# Side-chain swaps in a nanobody against a restriction enzyme domain

The target is a Type I restriction enzyme R protein N-terminal domain-containing protein from Bacteroidota.

Target sequence: MIPLNLPSFDIKLQGTREHPRIFDILRRRYISLTPEEWVRQSFIHYLIHHLGYPSTLLANEISLKVGQKTLRADSVLFNQSLQPRMIIEYKAPTIEITQKVFDQISAYNLLLHADYLIVSNGMKHYCCKMDYIGKKYLFLDHIPRYEEL

Starting nanobody, numbered sequentially: QVQLVESGGSLVQPGGSLRLSCAASGRTLDIYVIGWFRQAPGKEREFVAAILWSASIANYADSAKGRFTLSRDNTKNTVYLQMNSLKPDDTAVYYCAALPLPSDVRPSENYQYWGQGTQVTVSS

Predicted complex (target, then binder):
């Protein structure tokens, strides 16, 4: 596994060198381990164990129907009213995260109306807060703790 | 275009358990959340619990936390409400309802599709 710019976590691994698998703590099953999946699972552990995010409000690989449209999201945090609050997208550690990535994710977030967008490749982590009145997004200097949301 | 049918209501003793089912049919792709409400005689319909149609993300009223659990079976278009440690205060007609768009899950007026209800009676 490639070391990430995240704390170490006790992540369950299984399978062979040729077909490695990783435990998804949200879906509670083993799935194929890829560089992007390594980032997702490491980041989800970080949110839960270091930043206080409740695992019962997080979902991985979710399709959400909004009106007649369907959106597939890598991870979503919901509020207690089951509305999307944060959308998280992952990239493999070798993939550069650019401003264009955020322009694209914020445009399609008009369907979900989430307050926060995160993109991470495990080495760099970016978070912005949506300003729907000003039709823009504001980068934060850190990934917020759950209580700051 | 969404039809909901509850089942599983019955008479149970205090401390007992019961599993309610909410089977959805029709345009189930138009469902965002399935909610459960209950109404005792002479009282307003009250929120019990709600679950996302597409994921196991749920919200519970304080009276249900720790005793009731929502789950879903994607293959059967069905949501289950497992009710444990039942009390006489849980006696009510239980309704499932569908919320087609993201909004607050607790107000009953936000739900557009309703089942006919199933009676749960917990003897005192």
């Amino acid at each position: 596994m490639i070391p990430l710019n995240l704390p170490s976590f006790d992540i369950k691994l299984q399978g062979t060198r040729e077909h490695p698998r990783i435990f998804d703590i949200l879906r509670r099953r083993y799935i194929s381990l890829t560089p992007e999946e390594w980032v997702r699972q490491s980041f989800i552990h970080y949110l839960i164990h270091h930043l206080g995010y409740p695992s019962t409000l997080l979902a991985n690989e979710i399709s959400l129907k909004v009106g007649q449209k369907t959106l597939r999201a890598d991870s979503v945090l919901f509020n207690q009213s089951l509305q999307p609050r944060m959308i998280i997208e992952y990239k493999a550690p070798t993939i550069e995260i650019t401003q264009k990535v955020f322009d694209q994710i914020s445009a399609y977030n008009l369907l979900l109306h989430a307050d926060y967008l995160i993109v991470s490749n495990g080495m760099k982590h970016y978070c912005c807060k949506m300003d729907y009145i000003g039709k823009k997004y504001l980068f934060l200097d850190h990934i917020p703790r759950y209580e700051e949301l | 275009q969404v039809q909901l049918v509850e089942s599983g209501g019955s008479l149970v003793q205090p401390g007992g358990s019961l599993r309610l089912s909410c089977a959805a049919s029709g345009r189930t792709l138009d469902i965002y959340v399935i909610g459960w409400f209950r109404q005792a005689p002479g009282k307003e319909r009250e929120f019990v619990a709600a679950i996302l149609w597409s994921a196991s993300i749920a919200n519970y009223a304080d009276s249900a936390k720790g005793r009731f659990t929502l789950s879903r079976d994607n293959t059967k278009n069905t949501v289950y409400l497992q009710m444990n440690s039942l009390k006489p205060d849980d006696t009510a007609v239980y309704y499932c309802a569908a919320l087609p768009l993201p909004s607050d899950v607790r107000p009953s007026e936000n739900y557009q599709y309703w089942g006919q209800g199933t009676q749960v009676t917990v003897s005192s």

Nothing here is measured in a lab: structures and binding effects alike are computational predictions.

## CDR1 and CDR3 around the target's Leu82

What happens on changing the binder's tyrosine 32 to tryptophan? This CDR1 tyrosine hydrogen-bonds to the backbone of the target's Leu82. Predicted affinity decreases, and the complex cannot be modelled reliably. Tryptophan is bulkier and lacks the hydroxyl, either of which might matter.

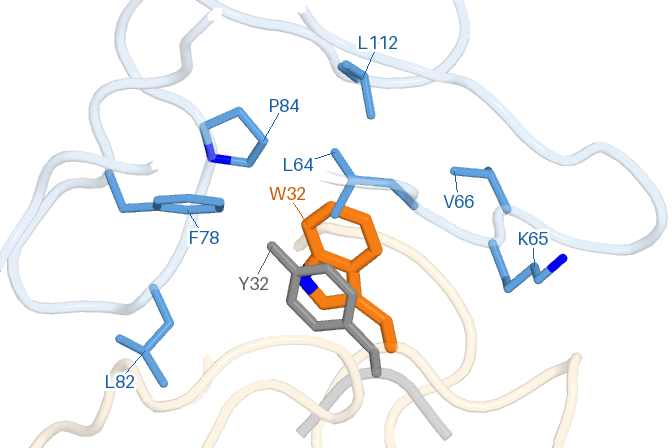
Tyrosine 32 to tryptophan, with the old side chain gray, the new one orange, and target residues including Leu64 and Leu82 blue. Throughout, dashed lines are the polar contacts of just the one model drawn; the text follows the consensus of the predictions, so the two can differ.

What about tyrosine 32 to histidine, again replacing the hydrogen-bond partner of the target's Leu82? Computed binding goes down, with no dependable placement of the nanobody. The smaller, more polar ring may be unable to match tyrosine's reach.

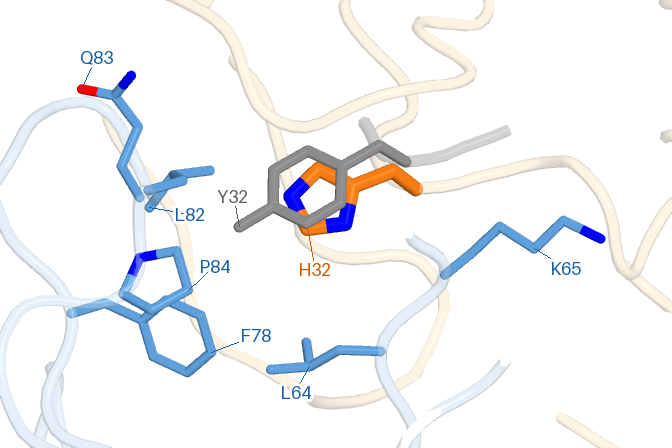
Tyrosine 32 to histidine, with the target's Leu64, Phe78 and Leu82.

How does valine 105 to glutamine fare in CDR3? The valine rests against the target's Ser81 and Leu82. The variant is far inferior by the score, and its docking is uncertain. A polar amide is probably a poor substitute for a compact hydrophobic group beside leucine.

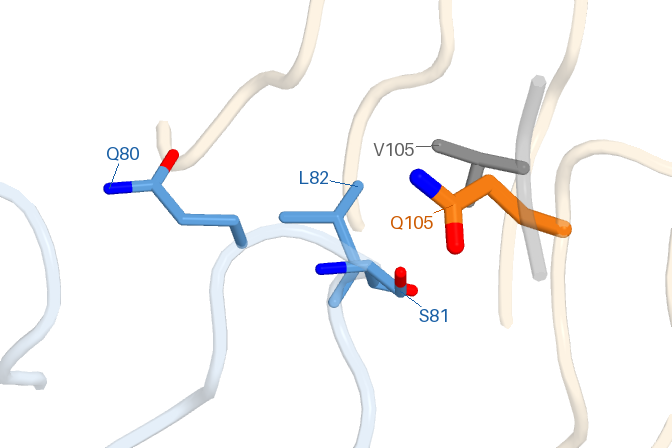
Valine 105 to glutamine, with the target's Gln80, Ser81 and Leu82.

What does proline 102 to isoleucine do? This CDR3 proline only grazes the target's Gln83 and Pro84. The variant is predicted to bind more tightly and becomes the running best. Isoleucine packs against both residues and the target's helical Leu112, although the binder's Ala55 loses contact with the target's Ile62. The added nonpolar contact is the likely benefit.

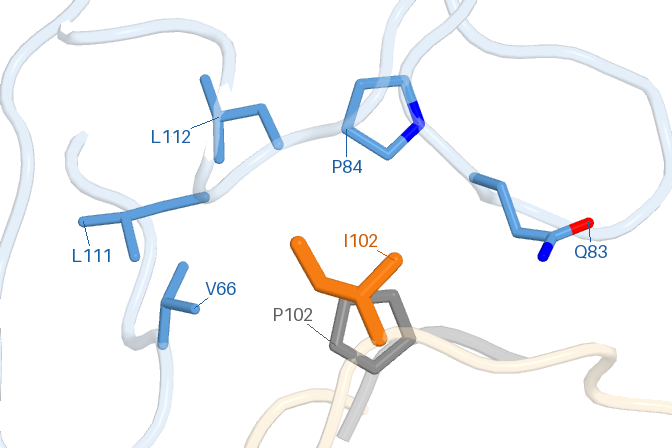
Proline 102 to isoleucine, with the target's Gln83, Pro84 and Leu112.

And next door, serine 103 to lysine? The serine lightly brushes the target's Ser81 and Gln83. Predicted affinity increases, so the running best now carries Ile102 and Lys103. Lysine's own contacts are just as faint and do not explain the gain. The effect may be indirect: the binder's Asp104 now leans on the target's Ser81, and its Ala55 regains the target's Ile62.

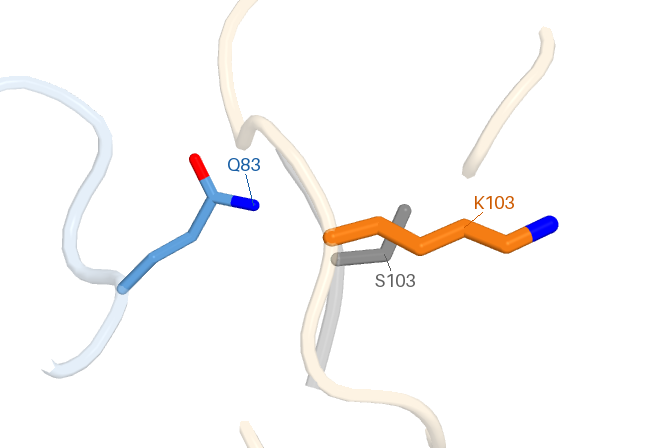
Serine 103 to lysine, with the target's Gln83.

What comes of removing a hydroxyl, with tyrosine 32 to phenylalanine? In the running best, the tyrosine lies against the target's Leu64 as well as bonding to the Leu82 backbone. The predicted effect is negative. Phenylalanine keeps the Leu64 contact but cannot form the hydrogen bond, and the binder's Asp104 stops packing against Ser81. The ring alone seems insufficient.

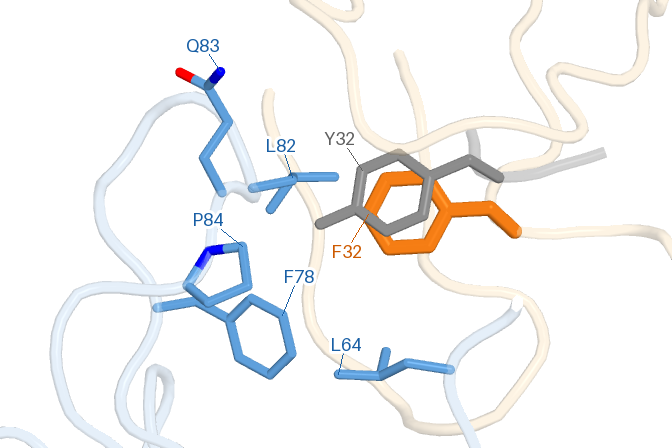
Tyrosine 32 to phenylalanine, with the target's Leu64, Phe78 and Leu82.

## CDR2 and CDR3 along the target's Gln80 loop

Where does asparagine 59 to isoleucine lead? This CDR2 asparagine hydrogen-bonds to the target's Gln80 backbone and contacts Gln80 and Leu82. Computed binding goes up sharply, and the swap joins the running best.

Isoleucine gives up the hydrogen bond but lies along Gln80, Ser81 and Leu82. The binder's Arg106 switches its hydrogen bond from Ser81 to the Gln80 backbone, its Leu52 reaches Leu82, and its Ile102 leaves Gln83. Hydrophobic packing probably suits this spot, particularly with arginine satisfying the vacated backbone.

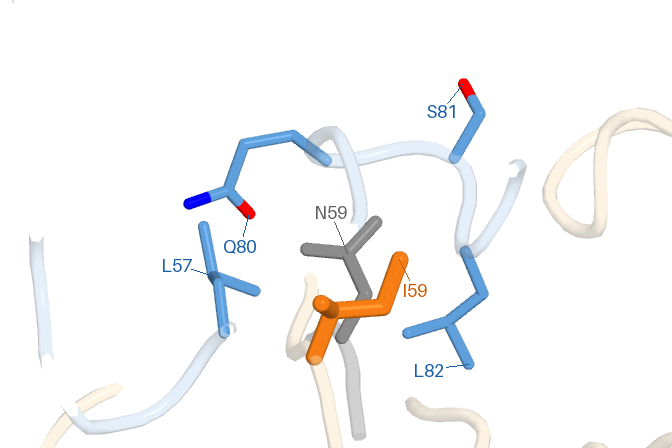
Asparagine 59 to isoleucine, with the target's Gln80, Ser81 and Leu82.

Does aspartate 104 to asparagine make a difference? The CDR3 aspartate now both touches and hydrogen-bonds to the target's Ser81. Predicted affinity is essentially unchanged, and Asp104 stays. Asparagine preserves both interactions, suggesting that the negative charge is dispensable.

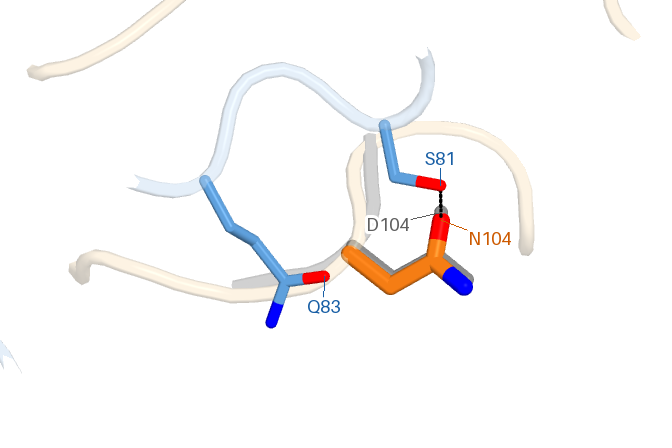
Aspartate 104 to asparagine, with the target's Ser81 and Gln83.

How about leucine 52 to methionine in CDR2? The leucine sits against the target's Phe78 and Leu82. Computed binding holds about level, so the running best keeps leucine. Methionine retains those contacts and extends to the target's Ile62, but either hydrophobic side chain appears to serve.

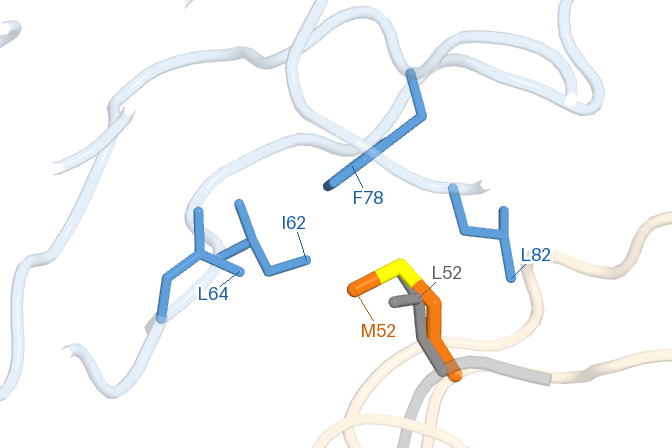
Leucine 52 to methionine, with the target's Ile62, Phe78 and Leu82.

## CDR3 and CDR1 near the target's Pro84 and Leu82

What follows from isoleucine 102 to lysine? At this stage the isoleucine packs against the target's Pro84. The variant is predicted to bind much more weakly.

Lysine contacts Gln83 and Pro84 and hydrogen-bonds to the Leu112 backbone, while the backbone of the binder's Lys103 bonds to Gln83. However, the binder's Asp104 loses its hold on Ser81, and its Leu52 parts from Leu82. Those losses, plus the cost of placing a charge in nonpolar surroundings, may outweigh the new bonds.

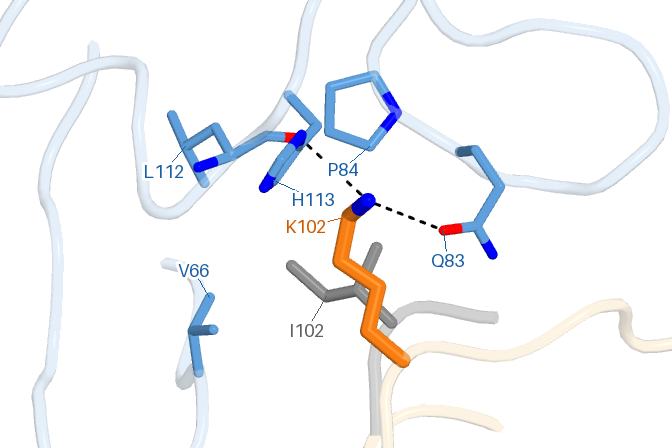
Isoleucine 102 to lysine, with the target's Gln83, Pro84 and Leu112.

What is the effect of tyrosine 32 to arginine? The tyrosine still contacts the target's Leu64 and bonds to the Leu82 backbone. Predicted affinity decreases steeply. Arginine keeps the hydrogen bond but loses Leu64, even as the binder's Ile102 regains the target's Leu112. Together with the other swaps here, this suggests that the site needs both tyrosine's ring and its hydroxyl, and tolerates charge poorly.

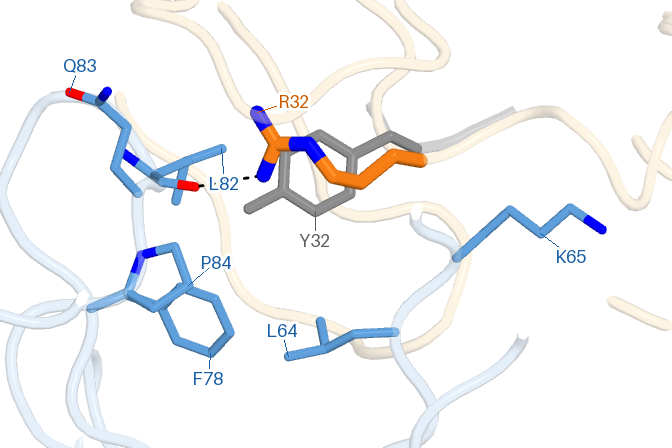
Tyrosine 32 to arginine, with the target's Leu64, Lys65 and Leu82.

How does valine 105 to asparagine play out? Besides resting on the target's Ser81 and Leu82, the valine now shares a backbone-to-backbone hydrogen bond with Ser81. The predicted effect is strongly negative.

The nanobody shifts, leaving asparagine just skimming the target's His113. The binder's Leu99, Leu101 and Ile102 find new contacts, but its Asp30 loses a salt bridge to the target's Lys65, its Tyr32 loses the Leu82 hydrogen bond, and its Ile59 leaves Gln80. With both amides faring poorly, valine looks like a hydrophobic anchor for the whole arrangement.

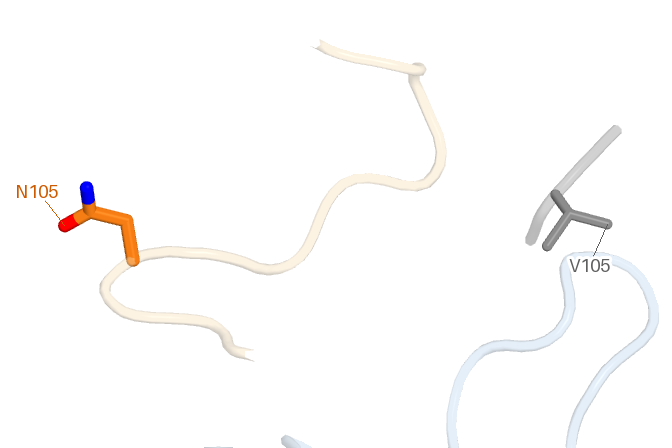
Valine 105 to asparagine, with the old binder overlaid on the new pose and no target residue near enough to draw.

## CDR1 and CDR2 beside the target's Lys65 and Leu82

What does leucine 29 to phenylalanine bring to CDR1? The leucine makes only glancing contact with the target's Lys65. The predicted effect is neutral, and the swap is not kept. Phenylalanine is similarly peripheral, so its ring probably has little to engage.

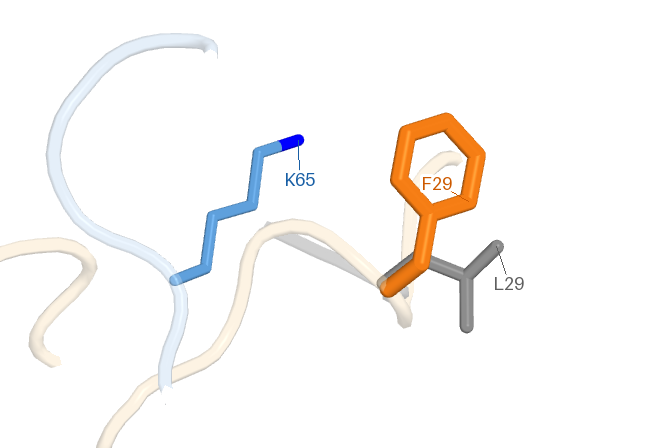
Leucine 29 to phenylalanine, with the target's Lys65.

And isoleucine 51 to valine in CDR2? The isoleucine scarcely reaches the target's Leu82. Computed binding hardly moves, leaving the running best as it is. Valine's contact is equally marginal, so the missing carbon likely contributes little to the interface.

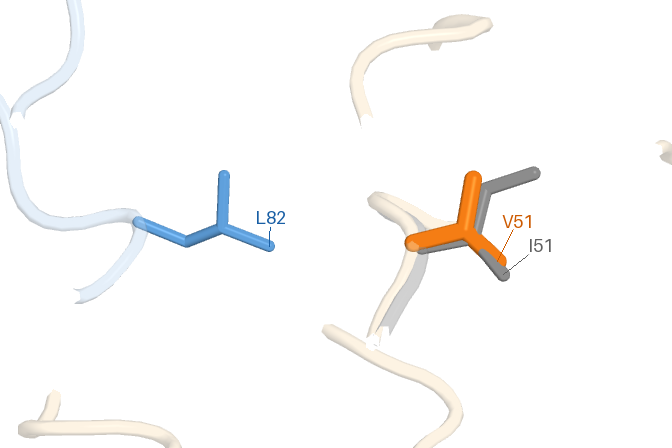
Isoleucine 51 to valine, with the target's Leu82.

What happens without a side chain, on changing isoleucine 59 to glycine? The isoleucine covers the target's Gln80, Ser81 and Leu82. The variant is inferior by the score. Glycine only brushes Gln80 and Leu82, while the binder's Arg106 loses its Gln80 hydrogen bond and its Asp104 stops packing against Ser81. Isoleucine's advantage therefore seems to come from filling this space and supporting nearby contacts.

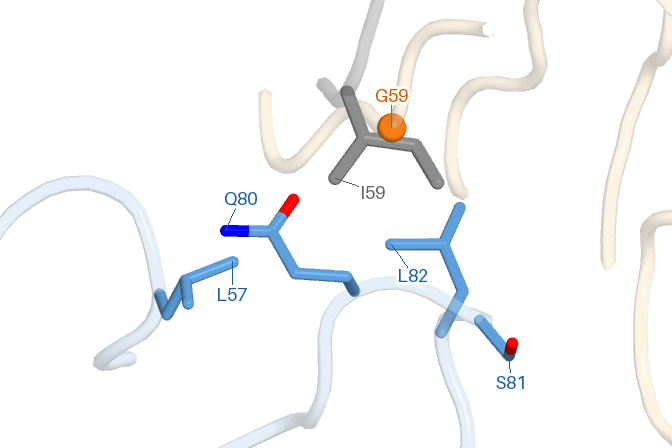
Isoleucine 59 to glycine, with the target's Gln80, Ser81 and Leu82.

## The interface as a whole

The best design overall combines proline 102 to isoleucine, serine 103 to lysine and asparagine 59 to isoleucine. It is predicted to bind much more tightly than the starting nanobody, through a confidently modelled interface.

Final sequence: QVQLVESGGSLVQPGGSLRLSCAASGRTLDIYVIGWFRQAPGKEREFVAAILWSASIAIYADSAKGRFTLSRDNTKNTVYLQMNSLKPDDTAVYYCAALPLIKDVRPSENYQYWGQGTQVTVSS

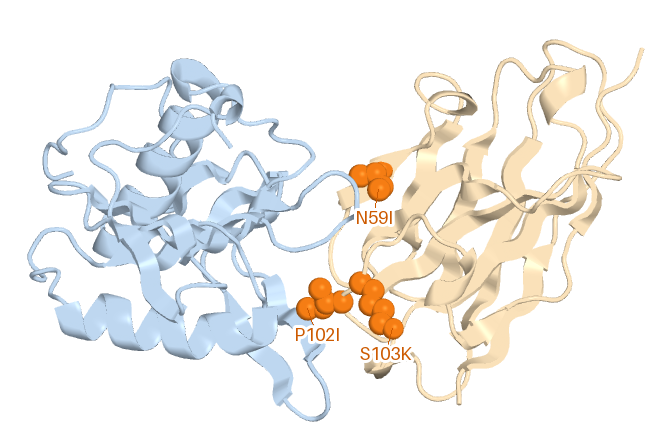
The final complex, with the target pale blue, the binder pale orange, and the side chains that differ from the start as orange spheres.

The predictions favor a binder that surrounds the target's loop from Gln80 to Pro84 with hydrophobic side chains: isoleucine at binder positions 59 and 102, valine at 105, and leucine or methionine at 52. They also favor tyrosine at 32, aspartate or asparagine at 104 to bond with Ser81, and, for less clear reasons, lysine over serine at 103.

Other modelled contacts, untested by swaps, join the binder's Asp30 to the target's Lys65, Ser54 to the Ser63 backbone, Ile57 to Leu57, Ala59 and Phe78, and Arg106 to the Gln80 backbone. Binder positions 29 and 51 appear indifferent to conservative changes. The computed results argue against amides at 105, lysine at 102, glycine at 59, and every replacement tried for Tyr32.